Mutational analysis of a minibinder against head decoration protein

The starting design is a 66-residue minibinder that lies against head decoration protein mainly through its third helix and the loop preceding it. Nothing was assayed, so all structures and effects on binding are a model's predictions.

Target sequence: MLEQTEYTPDELFISAPVTARATIKTGVSFPARTPLMADATDAATLVEWDGTPGKAIAISARDVTNTGSDQESTVYLQGGFRIGFVNWPDAVTTNKQKRAAFLGSPVFVDDEY

Starting binder: QSLLEALRMVMEGEGREAQRFFLDYLIRNGYLNARFYPNIDSEDDRKFTLEVLAYYARRMYRRLTQ

Backbone model:
């Protein structure tokens, strides 16, 4: 009798991702699969992407809950991601905006192919 | 068990032993860096790890069965 997990993995990836550790700025919380950008005041830390084209540089791999200090977390720095599995800001509603998020980075997003 | 069964289990998010086996395989063969996948038993790391494993398992399963 085998122990089974009950999580069926989503098909998030279009291509193999590259993961890394990154520093998340104190005071923020967000779920996994959130587009991230460098903080305007301390660019050594990441915060949620604010919707500005070309500013997204990573996607969160884990849920992040504010701890009251900067914290390390796993992020995706490279790869292709299916648009439907990414947690976009509410104001970002079109695929054009979503694809524009990561322009200039080694991350891309696209519709299911 | 057989490789194909292990790959199917990984694609479906089943079987901790199959998941550990395939994770070790991917690390040993240079597909993944062990530094970023330290503990499949951690709930914080489990979901993203399983998603990565399933990506590789699906590609390998397709190659072996088609």

In the binder's loop, Arg35 and Phe36 meet the target strand running from Thr19 to Arg21. Further along, binder Asp44 and Asp45 form salt bridges with target Arg62, and Phe48 rests against target Ala61, Arg62 and Thr74. The remainder of the helical face, from Lys47 to Arg58, follows the target loop between Tyr7 and Ala16, with binder Glu51 also reaching target Arg33. Each round is compared with the parent sequence, the best design up to that point.

Round 1. Arg46Ser, in the third helix, is expected to reduce affinity sharply. The arginine only grazes target Thr5, yet with serine the binder cannot be placed reliably. So faint a contact does not explain the loss, although the long, charged side chain may help to orient or stabilize the helix.

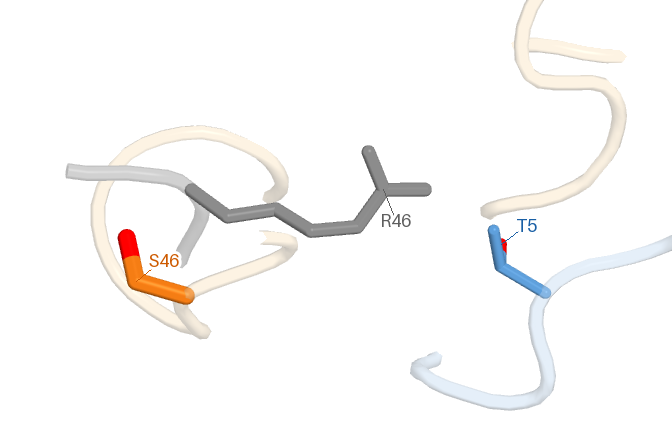
Arg46Ser overlaid on the earlier pose near target Thr5, with the old side chain gray, the new one orange and target residues blue. Each close-up shows one of several predicted models, with close polar atoms joined by dashes; only those that persist from model to model count as bonds in the text.

Round 2. The loop mutation Pro38Ile leaves the score essentially unchanged. Neither side chain touches the target consistently. Binder Phe36 loses its packing with target Ala20 and Arg21, apparently at little cost, and the parent sequence stands.

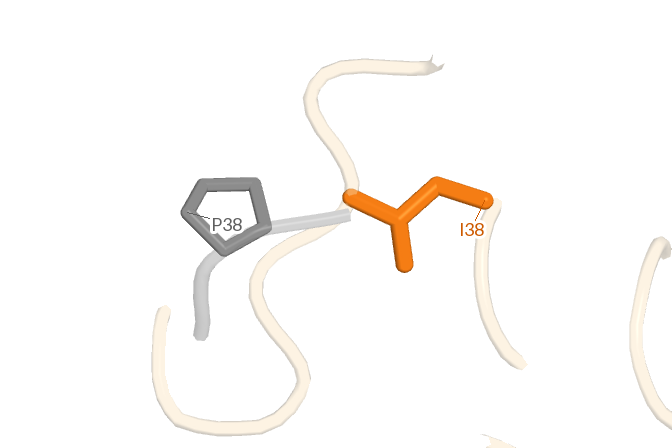
Pro38Ile, with the old binder overlaid on the new pose and no target residue near enough to show.

Round 3. Glu51Asp, in the third helix, is expected to enhance affinity and is carried forward. The shorter acid retains the hydrogen bond to target Tyr7 and the salt bridge with Arg33, shifts its packing from Pro9 to Phe13, and gains a hydrogen bond to the backbone of Asp10. Removing a methylene group seems to seat the carboxylate better, despite the like charge of Asp10 nearby.

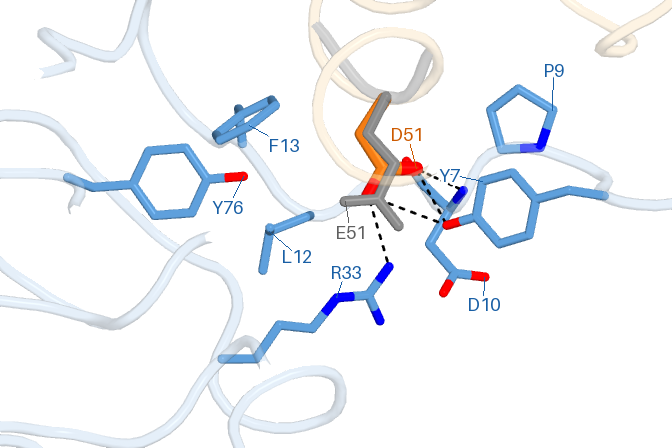
Glu51Asp among target Tyr7, Pro9, Asp10, Phe13 and Arg33.

Round 4. Asp51Asn is far inferior by the score and is discarded. The amide preserves the hydrogen bonds, adds one to target Asp10 and removes the charge repulsion, but it forfeits the salt bridge with target Arg33. Since the two side chains are nearly identical in shape, that ion pair probably outweighs the repulsion.

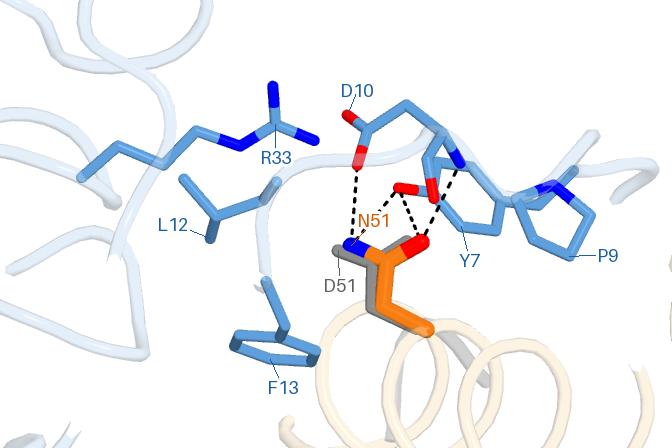
Asp51Asn beside target Tyr7, Asp10, Phe13 and Arg33.

Round 5. Together, Leu50Ser and Ala54Lys in the third helix are expected to reduce affinity greatly. In the parent sequence, Leu50 lies against target Tyr7 and Ala54 against Pro9, whereas the variant has no dependable docked position. Serine may strip away useful nonpolar surface, or lysine may crowd the proline; their effects cannot be separated.

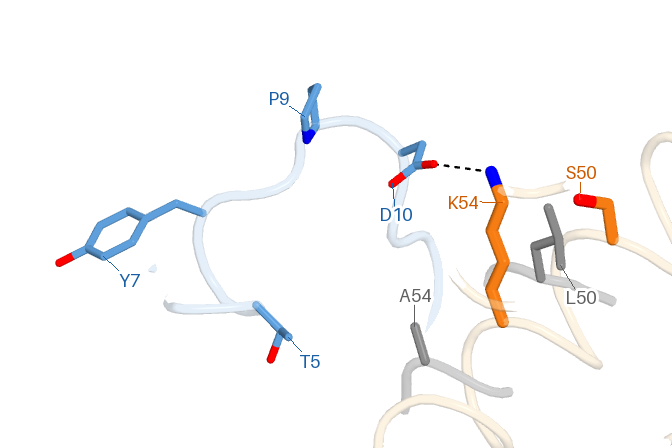
Leu50Ser and Ala54Lys near target Tyr7, Pro9 and Asp10.

Round 6. Gln1Met with Phe36Asp is superior by the score and becomes the parent sequence. Residue 1 makes no lasting contact in either form. Phe36 was merely resting on target Ala20, while Asp36 packs against Thr19 and Ala20, hydrogen-bonds to Thr19 and the Arg21 backbone, and bonds to Thr74 through its own backbone. Binder Arg35 also settles against target Arg21. This polar network is the likelier source of the gain, though neither mutation is tested alone.

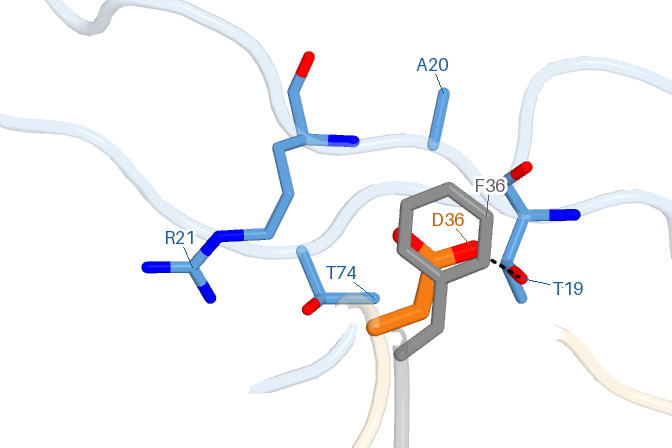
Phe36Asp with target Thr19, Ala20, Arg21 and Thr74.

Round 7. With Arg35Lys in the loop, predicted affinity is about the same, and the mutation is not adopted. Lysine leans on target Arg21 as arginine does, suggesting that a long, flexible side chain suffices without the guanidinium group.

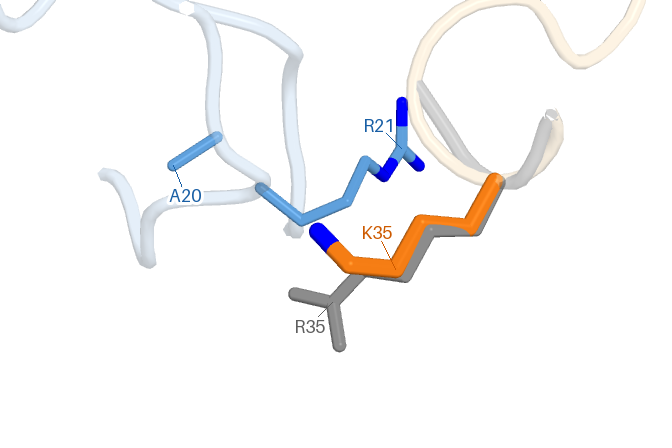
Arg35Lys next to target Ala20 and Arg21.

Round 8. The combination of Asp36Thr and Lys47Ile proves markedly inferior by the score. Ile47 maintains the helix's contact with target Tyr7, but Thr36 only brushes target Thr19, its hydrogen bonds gone, and binder Arg35 comes away from target Arg21. The disrupted loop is the more evident cause, although Ile47 may contribute.

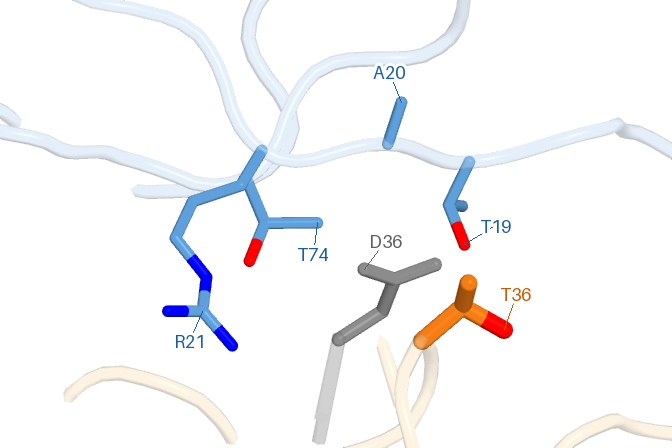
Asp36Thr facing target Thr19, Ala20, Arg21 and Thr74.

Round 9. Val10Leu and Asp36Glu are jointly expected to reduce affinity by a wide margin. In the first helix, Leu10 gives up a marginal contact with target Pro9. Glu36 retains only packing against target Ala20, and binder Arg35 again leaves target Arg21. Charge alone appears insufficient at position 36, where the longer acid presumably overshoots its hydrogen-bonding partners.

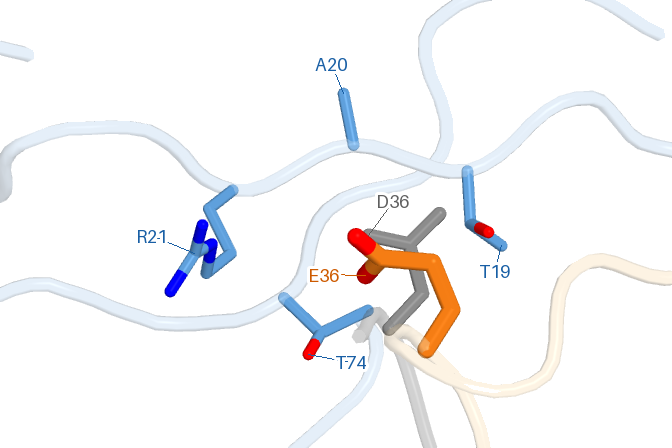
Asp36Glu alongside target Thr19, Ala20, Arg21 and Thr74.

Round 10. Arg35Pro is expected to reduce affinity severely. Proline scarcely reaches target Arg21, and the neighbouring binder Asp36 loses its packing with target Ala20 and its hydrogen bonds to the Arg21 backbone and Thr74. Given that lysine is tolerated, proline's short reach and constrained backbone probably pull the loop out of alignment.

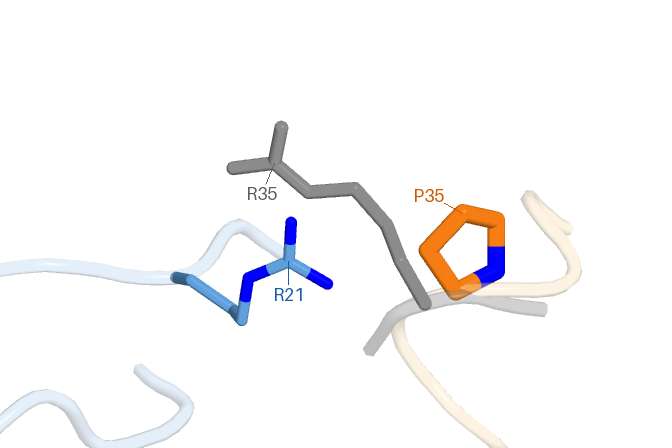
Arg35Pro near target Arg21.

Round 11. Asp36Ser paired with Asp51Asn is inferior by the score. Ser36 still hydrogen-bonds to target Thr19 and Thr74 but releases Ala20 and the Arg21 backbone, while Asn51 again lacks the salt bridge with target Arg33. Binder Tyr37 gains a hydrogen bond to target Thr19, and binder Arg35 and Arg58 lose packing. The penalty is milder than for Asp51Asn alone, but the parent sequences differ, so serine cannot be credited with a rescue.

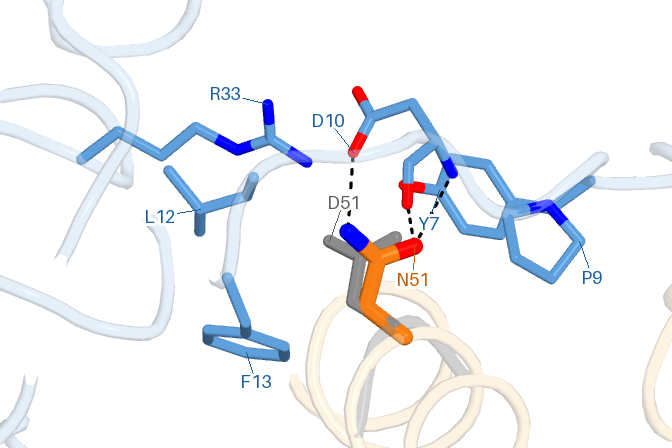
Asp51Asn amid target Tyr7, Pro9, Asp10, Phe13 and Arg33.

Round 12. Glu43Pro and Thr49Ile together are expected to enhance affinity, and both enter the parent sequence. Neither position contacts the target steadily before or after, so direct contacts offer no explanation. Proline might stiffen the loop leading into the third helix, and isoleucine might improve that helix's packing within the binder.

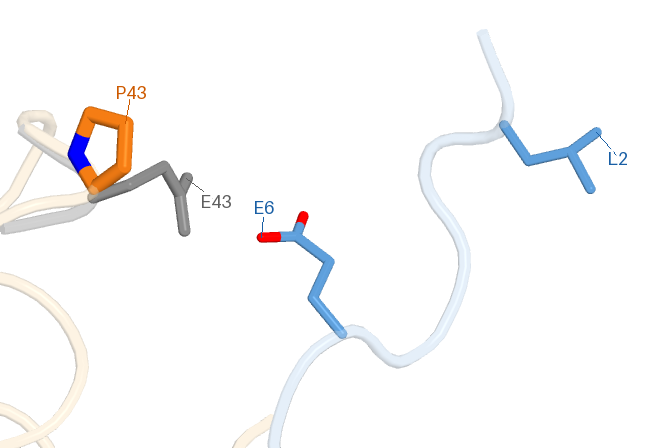
Glu43Pro in the vicinity of target Leu2 and Glu6.

Round 13. Met11Tyr in the first helix, with Tyr37Ile in the loop, is much inferior by the score. The original residues lightly touch target Pro9 and Thr19, respectively, and their replacements hold no contact. Binder Phe48 moves from target Arg62 toward Tyr76, while binder Asp44 and Arg35 lose packing with target Arg62 and Arg21. Such scattered changes suggest a shift in how the binder sits.

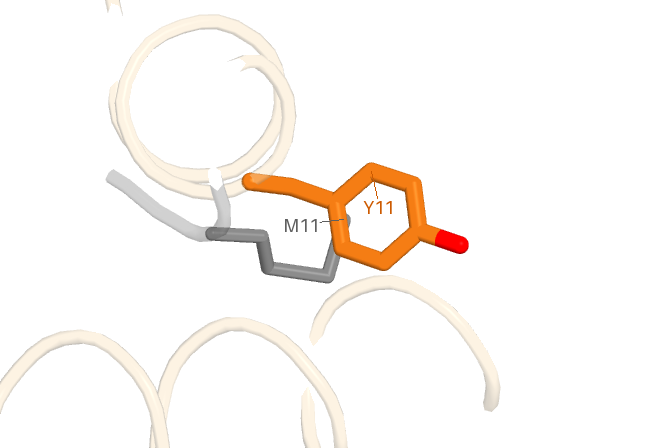
Met11Tyr, with no target residue within drawing distance.

Round 14. Asp36Phe and Asp51Glu, which restore the starting residues, are expected to reduce affinity considerably. Phe36 lies on target Ala20 and Arg21 without the hydrogen bonds to Thr19 and Thr74. Glu51 keeps its salt bridge with target Arg33 but loses the bond to the Asp10 backbone. The result agrees with rounds 3 and 6 in favoring short acids.

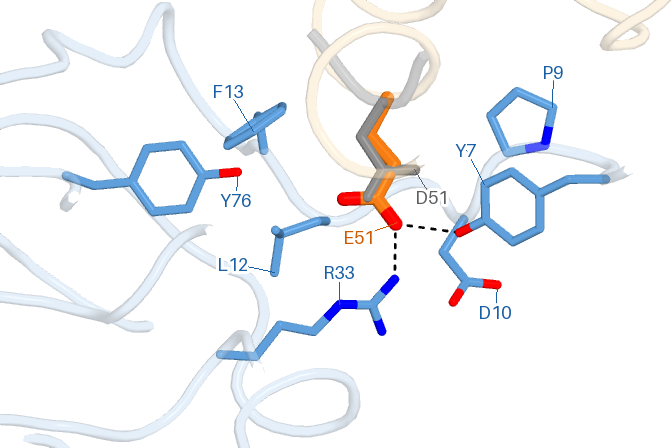
Asp51Glu against target Tyr7, Pro9, Asp10, Phe13 and Arg33.

Round 15. Asp36Leu with Asp51Glu is likewise far inferior by the score. Leucine branches much as aspartate does, but its side chain cannot hydrogen-bond, and it touches only target Ala20. Glu51 packs against target Tyr7, Pro9 and Phe13 yet still misses the Asp10 backbone. A new hydrogen bond from binder Tyr37 to target Thr19 evidently does not compensate.

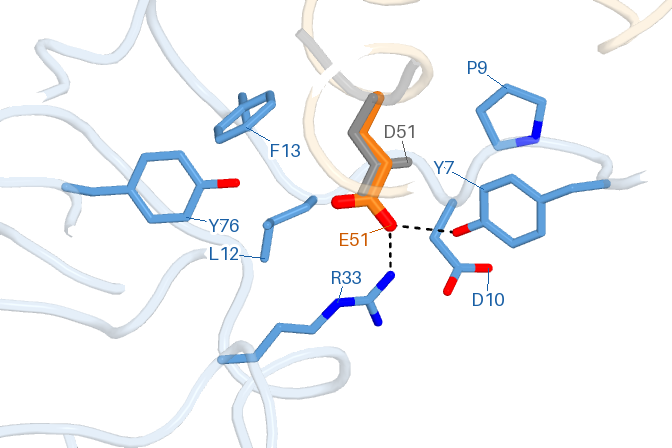
Asp51Glu surrounded by target Tyr7, Pro9, Asp10, Phe13 and Arg33.

Round 16. On its own, Arg46Tyr is expected to reduce affinity substantially. In the current parent sequence, Arg46 forms a salt bridge with target Glu6, which tyrosine exchanges for packing against Tyr7. Binder Asp36 also loses its hold on target Ala20 and Thr74. Taken with round 1, this suggests that the position needs positive charge and that bulk is no substitute.

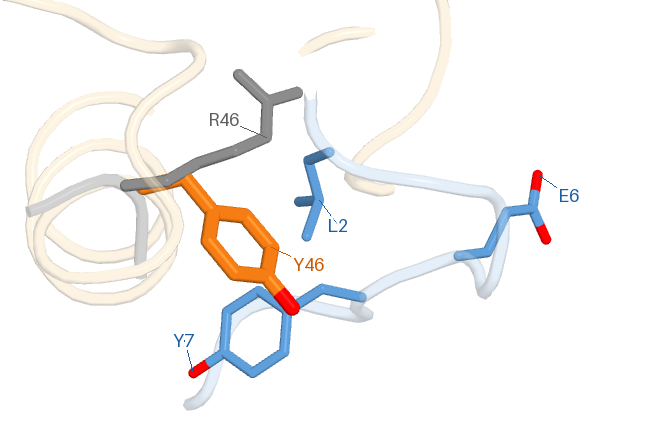
Arg46Tyr near target Leu2, Glu6 and Tyr7.

Round 17. Tyr55Thr and Arg58Glu, late in the third helix, give a design that is inferior by the score. Thr55 still meets target Phe13 and Ala16 but loses Ser15 and the hydrogen bond to the Ala16 backbone. Glu58 abandons the contact with target Glu11, plausibly through charge repulsion. New contacts from binder Tyr37 to target Thr19 and binder Tyr56 to target Ala16 do not make up the difference.

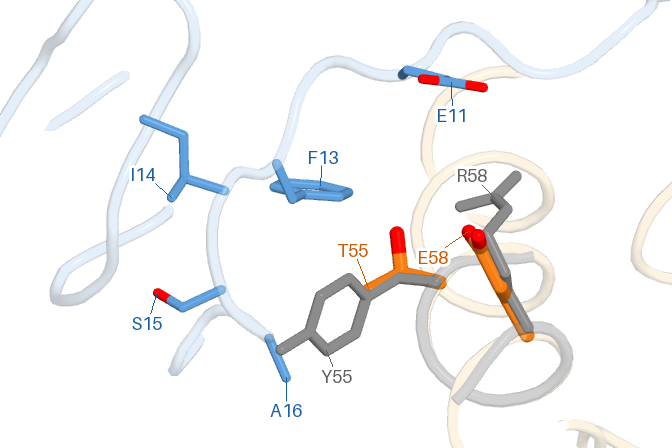
Tyr55Thr and Arg58Glu along target Glu11, Phe13, Ser15 and Ala16.

Round 18. Arg46Tyr combined with Phe48Leu is expected to reduce affinity heavily. Tyr46 again trades the salt bridge with target Glu6 for contact with Tyr7, and the binder's loop loosens at Arg35 and Asp36. The smaller Leu48 keeps target Ala61 and gains Tyr76 but no longer covers Arg62 or Thr74. Because Arg46Tyr alone already incurs a large penalty, leucine's share is uncertain.

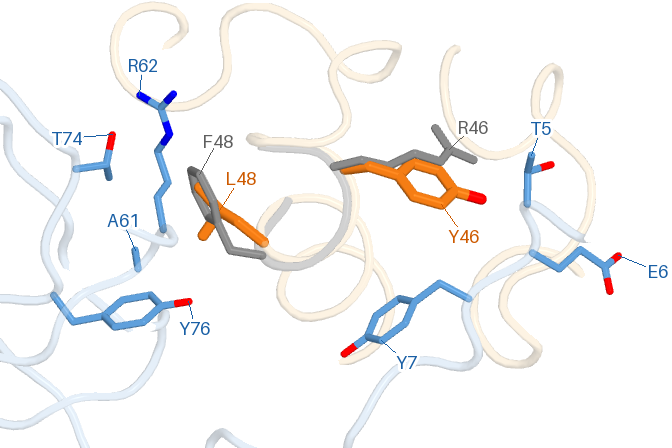
Arg46Tyr and Phe48Leu with target Glu6, Tyr7, Ala61, Arg62, Thr74 and Tyr76.

The best design overall is that of round 12, carrying Gln1Met, Phe36Asp, Glu43Pro, Thr49Ile and Glu51Asp. It is far superior to the start by the score, and its interface is predicted with confidence.

Final binder: MSLLEALRMVMEGEGREAQRFFLDYLIRNGYLNARDYPNIDSPDDRKFILDVLAYYARRMYRRLTQ

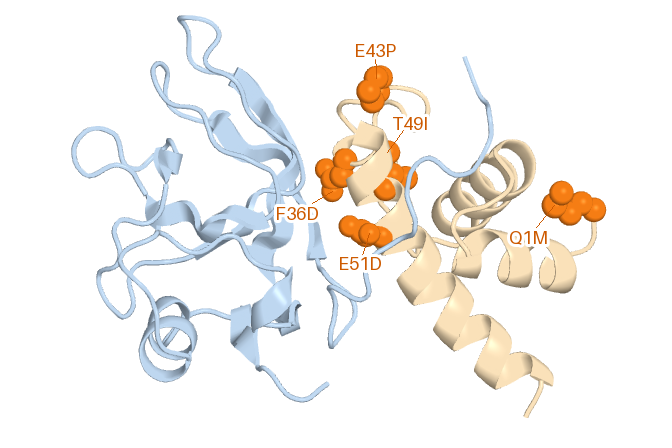
The final complex, with the target pale blue, the binder pale orange and side chains that differ from the start as orange spheres.

Against this target, the predictions favor short, accurately placed acids at binder positions 36 and 51. Asp36 hydrogen-bonds to target Thr19 and Thr74, while Asp51 joins target Tyr7, the Asp10 backbone and Arg33. They also favor arginine at 46, facing target Glu6 alongside binder Arg16, and a long, flexible residue at 35. Pro43 and Ile49 are favored as a pair, probably for indirect reasons.

The rest of the modelled interface rests on binder Asp44 and Asp45 opposite target Arg62, aromatic rings at 48 and 55, Lys47 and Leu50 against target Tyr7, compact Val52 and Ala54 against target Phe13 and Pro9, and Arg58 beside target Glu11. The evidence here is weaker, since these positions were changed only in combination or not at all. The predictions argue against longer or neutral replacements for Asp36 and Asp51, proline at 35, and loss of the positive charge at 46.